# A nanobody against the molybdopterin synthase catalytic subunit

The surface covered by this nanobody spanned helices, strands and loops, with hydrophobic side chains lying among charged ones. It belonged to the molybdopterin synthase catalytic subunit from Gammaproteobacteria. All structures and binding effects described here were computed, and none was measured.

Target sequence: MISIQQADFDVAAEYAALRDADPGAGAIATFSGLVRDSGDLSGVTGLFLEHYPGMTEQVIQGLIDEASSRWDVRRVRVIHRVGALALCDQIVFVGVSSAHRGDAFAACQFIMDALKTSAPFWKKEQTEEGEHWVEQKASDVERTDAWS

Starting nanobody: QVQLVESGGGLVQAGGSLRLSCAASGFTSGITIMAWFRRAPGKEREFVAAIAFVFDYTYYADSVKGRFTISRDHAKNTVSLQMNSLRPEDTAVYYCAARQVPPDEDDYFNDIDYWGQGTRVTVSA

Residues were numbered sequentially along each chain, not by an antibody scheme. Each round was compared with the parent, meaning the best design up to that point.

## CDR3 and the patch around target Lys116

In round 1, V101D with D106W rendered the binder neither more nor less potent in predicted binding. In CDR3, Val101 had rested against target Lys116 and Thr117, whereas Asp101 formed a salt bridge with that lysine. Asp106 had only grazed target Arg36, while Trp106 covered a largely hydrophobic patch including target Phe31, Val92, Met112 and Leu115. The binder shifted and its Tyr108 lost Val92, so the tryptophan may have traded existing contacts for its own. Neither change was kept.

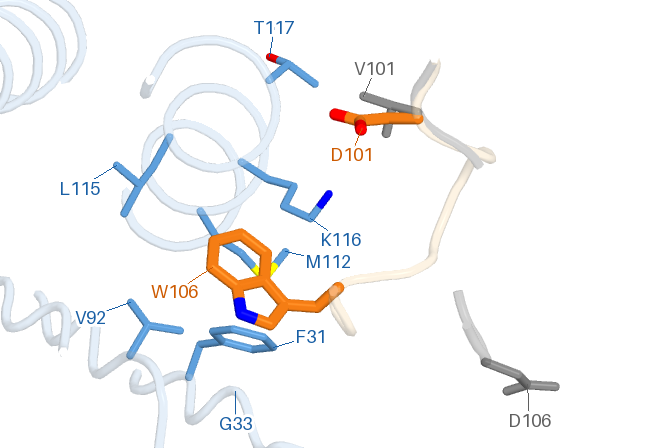
D106W and V101D near target Phe31, Val92 and Lys116, with the old binder laid onto the new pose, old side chains gray, new ones orange and target residues blue. In every panel, a dashed line is a polar contact in that particular model; the text follows the consensus of the predictions, so the two can differ.

Introduced in round 2, Y108F and D113E were together neutral for predicted binding. Phe108 occupied much the same patch as Tyr108 but lacked its backbone hydrogen bond to target Lys116. Further along CDR3, Glu113 kept the aspartate's contact with target Trp122 and added a hydrogen bond to the backbone of target Lys123. Gain and loss may have cancelled, and the parent stayed.

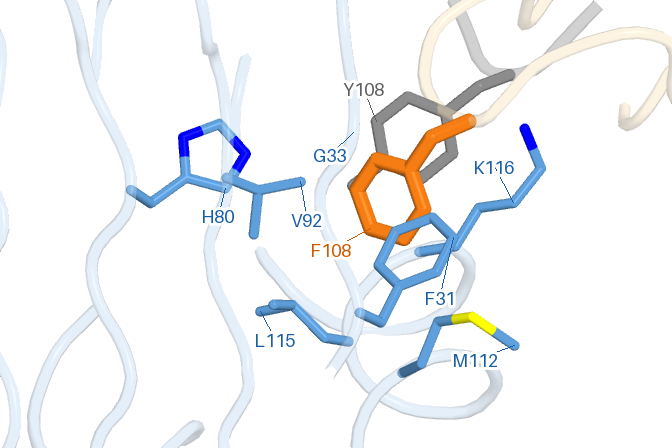
Y108F among target Phe31, His80, Val92 and Lys116.

## CDR2 and the helix carrying target Glu66

Round 3 paired F55R with E105D, and the prediction was affinity-enhancing. In CDR2, Phe55 had lain against target Glu66 and Phe110. Arg55 instead formed a salt bridge with Glu66, plausibly suiting that acidic spot better despite the positive charge of target Arg70 nearby. CDR3 position 105 made no steady contact before or after, but the changes were not tested apart. Both were carried forward.

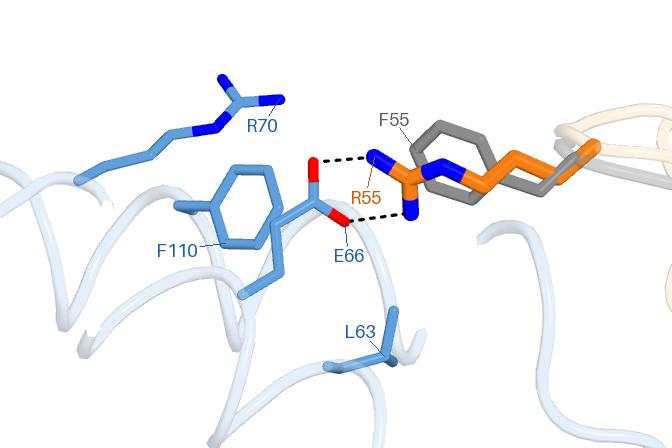
F55R beside target Glu66, Arg70 and Phe110.

## Around target Trp122 and the neighboring strands

In round 4, D113E alone was favorable for modelled binding and was kept. Asp113 had touched target Trp122, while glutamate, one methylene longer, also reached target Lys123 and hydrogen-bonded to its backbone. As the pose adjusted, framework Arg39 gained a salt bridge with target Glu125, and framework Arg45 also bonded to the Lys123 backbone. This suggested that Y108F had masked a benefit in round 2, although the parents differed.

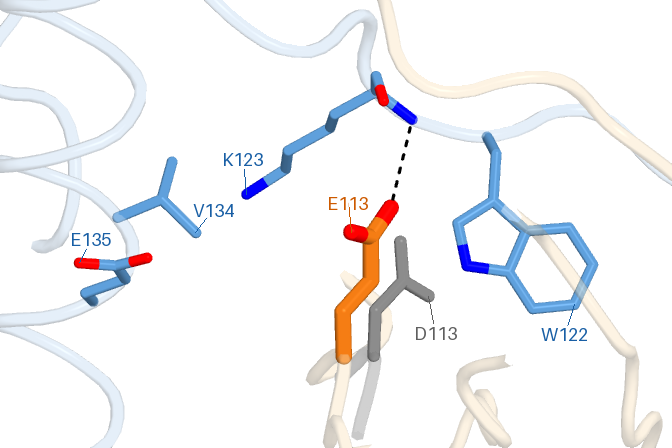
D113E next to target Trp122 and Lys123.

In round 5, R99Q with N110W left the binder less potent in the prediction. CDR3 Arg99 had hydrogen-bonded to the target backbone at Lys116, Ala119 and Phe121, and of these bonds the shorter glutamine kept only the one to Phe121. Asn110 had scarcely met the target, whereas Trp110 lay against target Val35, Leu41 and Leu47. The added packing may have been poor compensation for the lost bonds. The parent was retained.

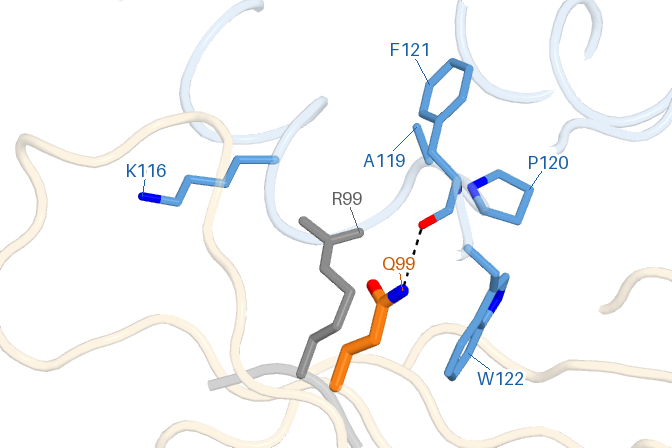
R99Q beside target Lys116, Ala119 and Phe121.

Introduced in round 6, T32V and A35M were a predicted improvement, and both joined the parent. These CDR1 positions kept their target partners, Thr117 for residue 32 and Trp122 for residue 35. Valine replaced a hydroxyl with a methyl, and methionine offered the tryptophan a longer, flexible nonpolar chain, so either may have fitted more snugly. The binder also moved, bringing framework Phe47 onto Trp122 and framework Ala61 and Asp62 onto target Tyr52.

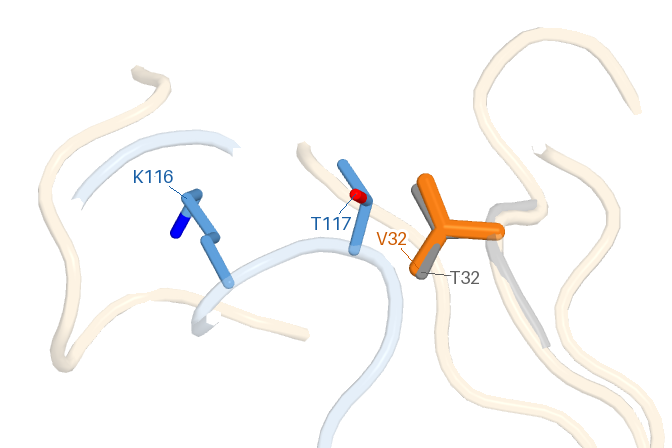
T32V near target Lys116 and Thr117, with the old binder laid onto the new pose.

Round 7 tested F109W, which was computed to be affinity-neutral. In CDR3, Phe109 had contacted target Leu47 and Ile91. The larger ring kept Ile91 and exchanged Leu47 for target Leu49, His80 and Phe121. This mostly hydrophobic surface apparently accepted either aromatic residue, and the parent stood.

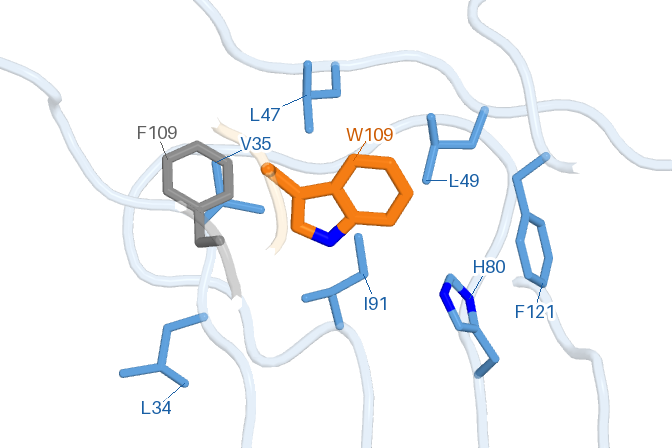
F109W among target Leu47, Leu49, His80, Ile91 and Phe121.

In round 8, R99F, N110Q and E113Y were together strongly unfavorable for predicted binding and were discarded. In the parent, Arg99 and Glu113 had both hydrogen-bonded to the target backbone, while Asn110 sat at the fringe. The variant could not be placed reliably, so its contacts were unknown. Replacing two charged bonding residues with bulky rings was a plausible cause, but an unconfirmed one.

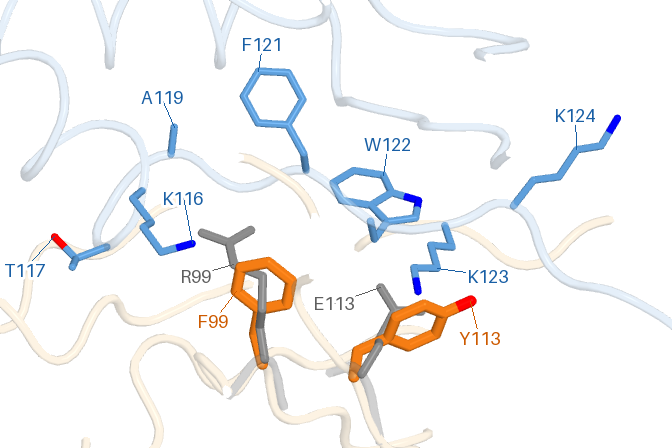
R99F and E113Y near target Lys116, Phe121, Trp122 and Lys123, with the variant laid onto the parent's pose.

## CDR3 between target Arg36 and Lys116

In round 9, V101L, D107A and F109W rendered the binder more potent in the model, and all three were carried forward. Leu101 lay against target Lys116, as valine had. Ala107 still touched target Arg36 but gave up the aspartate's salt bridge to it and a backbone hydrogen bond to Lys116. Trp109 kept target Leu47, left Ile91 and added Leu49 and Phe121. Since F109W alone had been neutral, the gain probably involved the other changes or their combination, perhaps through better packing of the whole loop.

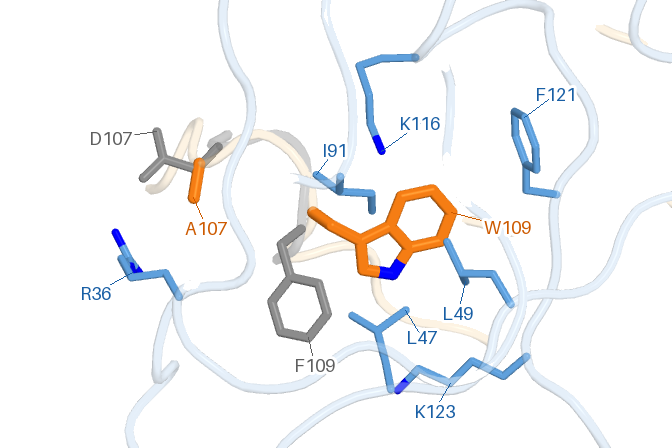
F109W and D107A with target Arg36, Leu47, Leu49 and Phe121.

Introduced in round 10, I33L and N110Q were a setback for predicted binding and were dropped. CDR1 Ile33 had sat against target Thr117 and Ser118, which the differently branched leucine only brushed. Gln110 gained a hydrogen bond to the backbone of target Arg36, hardly reached by asparagine, but binder Tyr108 lost its backbone bond to target Lys116. The losses may have outweighed the new bond.

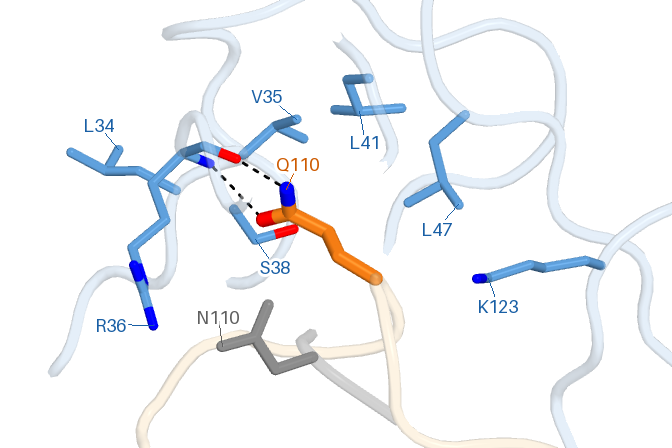
N110Q near target Val35, Arg36 and Ser38.

Round 11 combined N110D with E113I, and the prediction was sharply affinity-reducing. Asp110 turned a glancing contact with target Arg36 into a salt bridge. Ile113 still touched target Trp122 and Lys123, but its nonpolar side chain could not hydrogen-bond to the Lys123 backbone, and binder Arg45 lost its bond there too. Read alongside round 4, this pointed to a need for more than packing at position 113, though Asp110 could have contributed. The parent stayed.

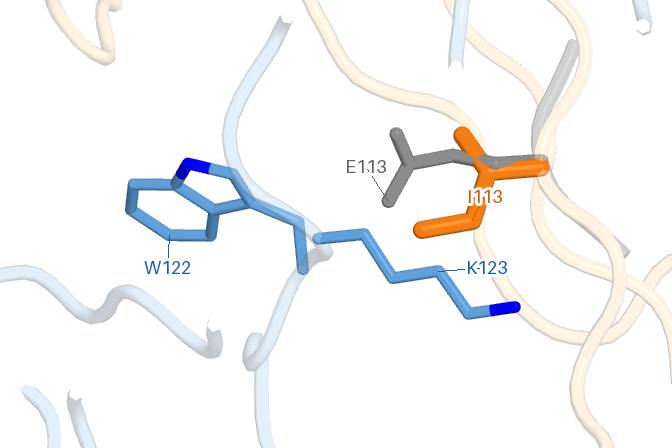
E113I against target Trp122 and Lys123.

In round 12, L101N with N110Q was unfavorable for computed binding, and neither was kept. Leu101 had leaned on target Lys116, whose long hydrocarbon stem can support nonpolar packing, but the polar Asn101 found no steady partner. Position 110 went from skimming target Arg36 to hydrogen-bonding with target Ser38. In the shifted pose, binder Asp105 lost a salt bridge with Arg36 and binder Tyr108 left target Phe31, suggesting a wider disturbance of CDR3.

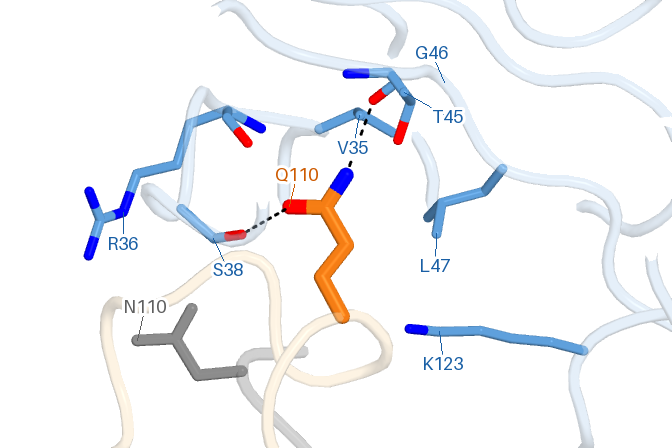
N110Q near target Arg36 and Ser38, with the old binder laid onto the new pose.

## The CDR2 edge and the target stretch around Ser118

In round 13, Y57F made the binder neither more nor less potent in the prediction. CDR2 Tyr57 had only a marginal contact with target Glu66, and Phe57 had no lasting contact at all. The hydroxyl seemed to matter little here, and the parent was unchanged.

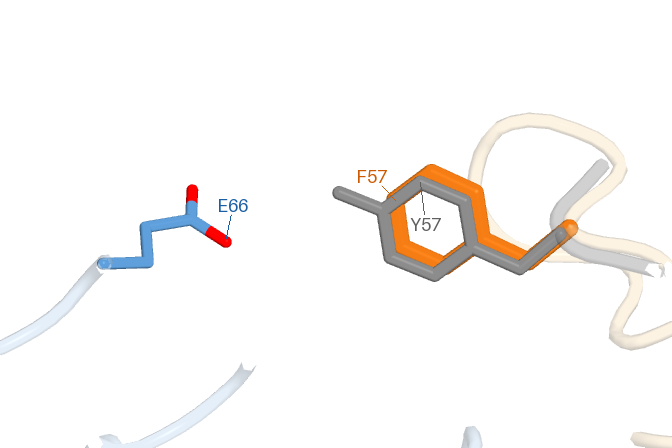
Y57F near target Glu66.

Introduced in round 14, A52E and D111E were a predicted setback and were not retained. CDR2 Ala52 had fitted against target Ser118, and Glu52 added a hydrogen bond to it. CDR3 position 111 formed a salt bridge with target Lys116 with either acid. However, the binder moved, its Met35 and Tyr59 lost target Trp122 and Pro120 respectively, and its Glu44 approached the like-charged target Glu50. The longer side chains may have pushed it out of a better fit.

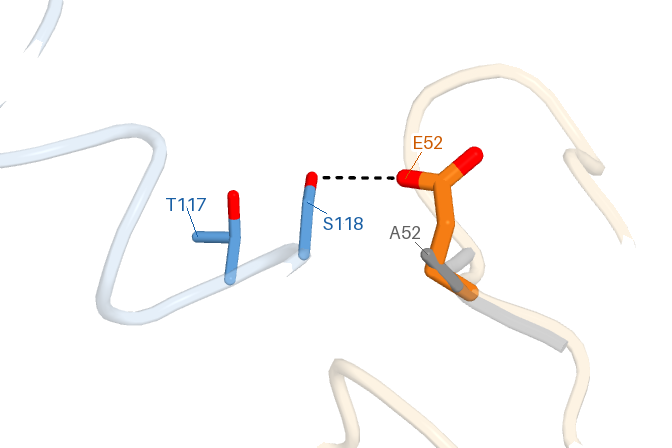
A52E beside target Thr117 and Ser118.

Round 15 paired R99L with L101V, which was computed to be strongly affinity-reducing. Leu99 could make none of arginine's hydrogen bonds to the target backbone, and the shorter Val101 scarcely reached target Lys116. Binder Met35, Arg39 and Arg45 also lost contacts as the pose changed. Because valine had served at position 101 in earlier parents, the loss of arginine was the likelier cause, though it was not isolated. The parent was kept.

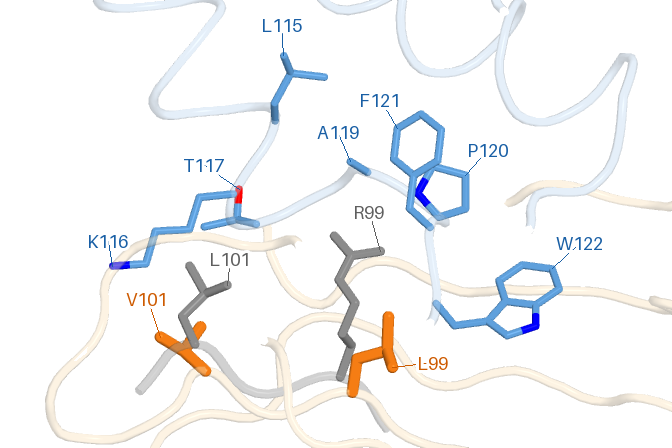
R99L and L101V near target Lys116, Ala119, Phe121 and Trp122.

## The interface as a whole

The best design came from round 9 and was predicted to bind far better than the starting nanobody. It carried T32V, A35M, F55R, V101L, E105D, D107A, F109W and D113E.

Final sequence: QVQLVESGGGLVQAGGSLRLSCAASGFTSGIVIMMWFRRAPGKEREFVAAIAFVRDYTYYADSVKGRFTISRDHAKNTVSLQMNSLRPEDTAVYYCAARQLPPDDDAYWNDIEYWGQGTRVTVSA

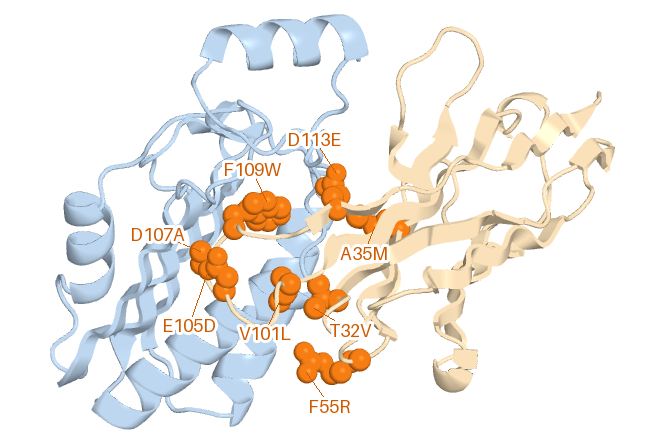
The final complex, with the target pale blue, the binder pale orange and side chains that differ from the start as orange spheres.

The predictions favored a binder that hydrogen-bonded to the target backbone between Lys116 and Lys123 through long, charged side chains, namely Arg99 and Glu113. Glutamate at 113 was the only change shown to help by itself. Every variant that replaced either residue fared worse, though always with other changes present.

Around these, the predictions favored nonpolar packing: binder Val32 and Ile33 on target Thr117, Met35 on target Trp122, Leu101 on target Lys116, and aromatic residues at 108 and 109 over the hydrophobic strands. The preferred design also had a positive residue at 55 facing target Glu66, and small ones at 52 and 107.

The changes to avoid, on this computed evidence, were nonpolar or aromatic replacements at binder positions 99 and 113 and, more tentatively, leucine at 33, asparagine at 101 and glutamate at 52. Extra contacts from position 110 never came with a predicted gain, so a new hydrogen bond or salt bridge always had to be weighed against what the rest of the interface lost.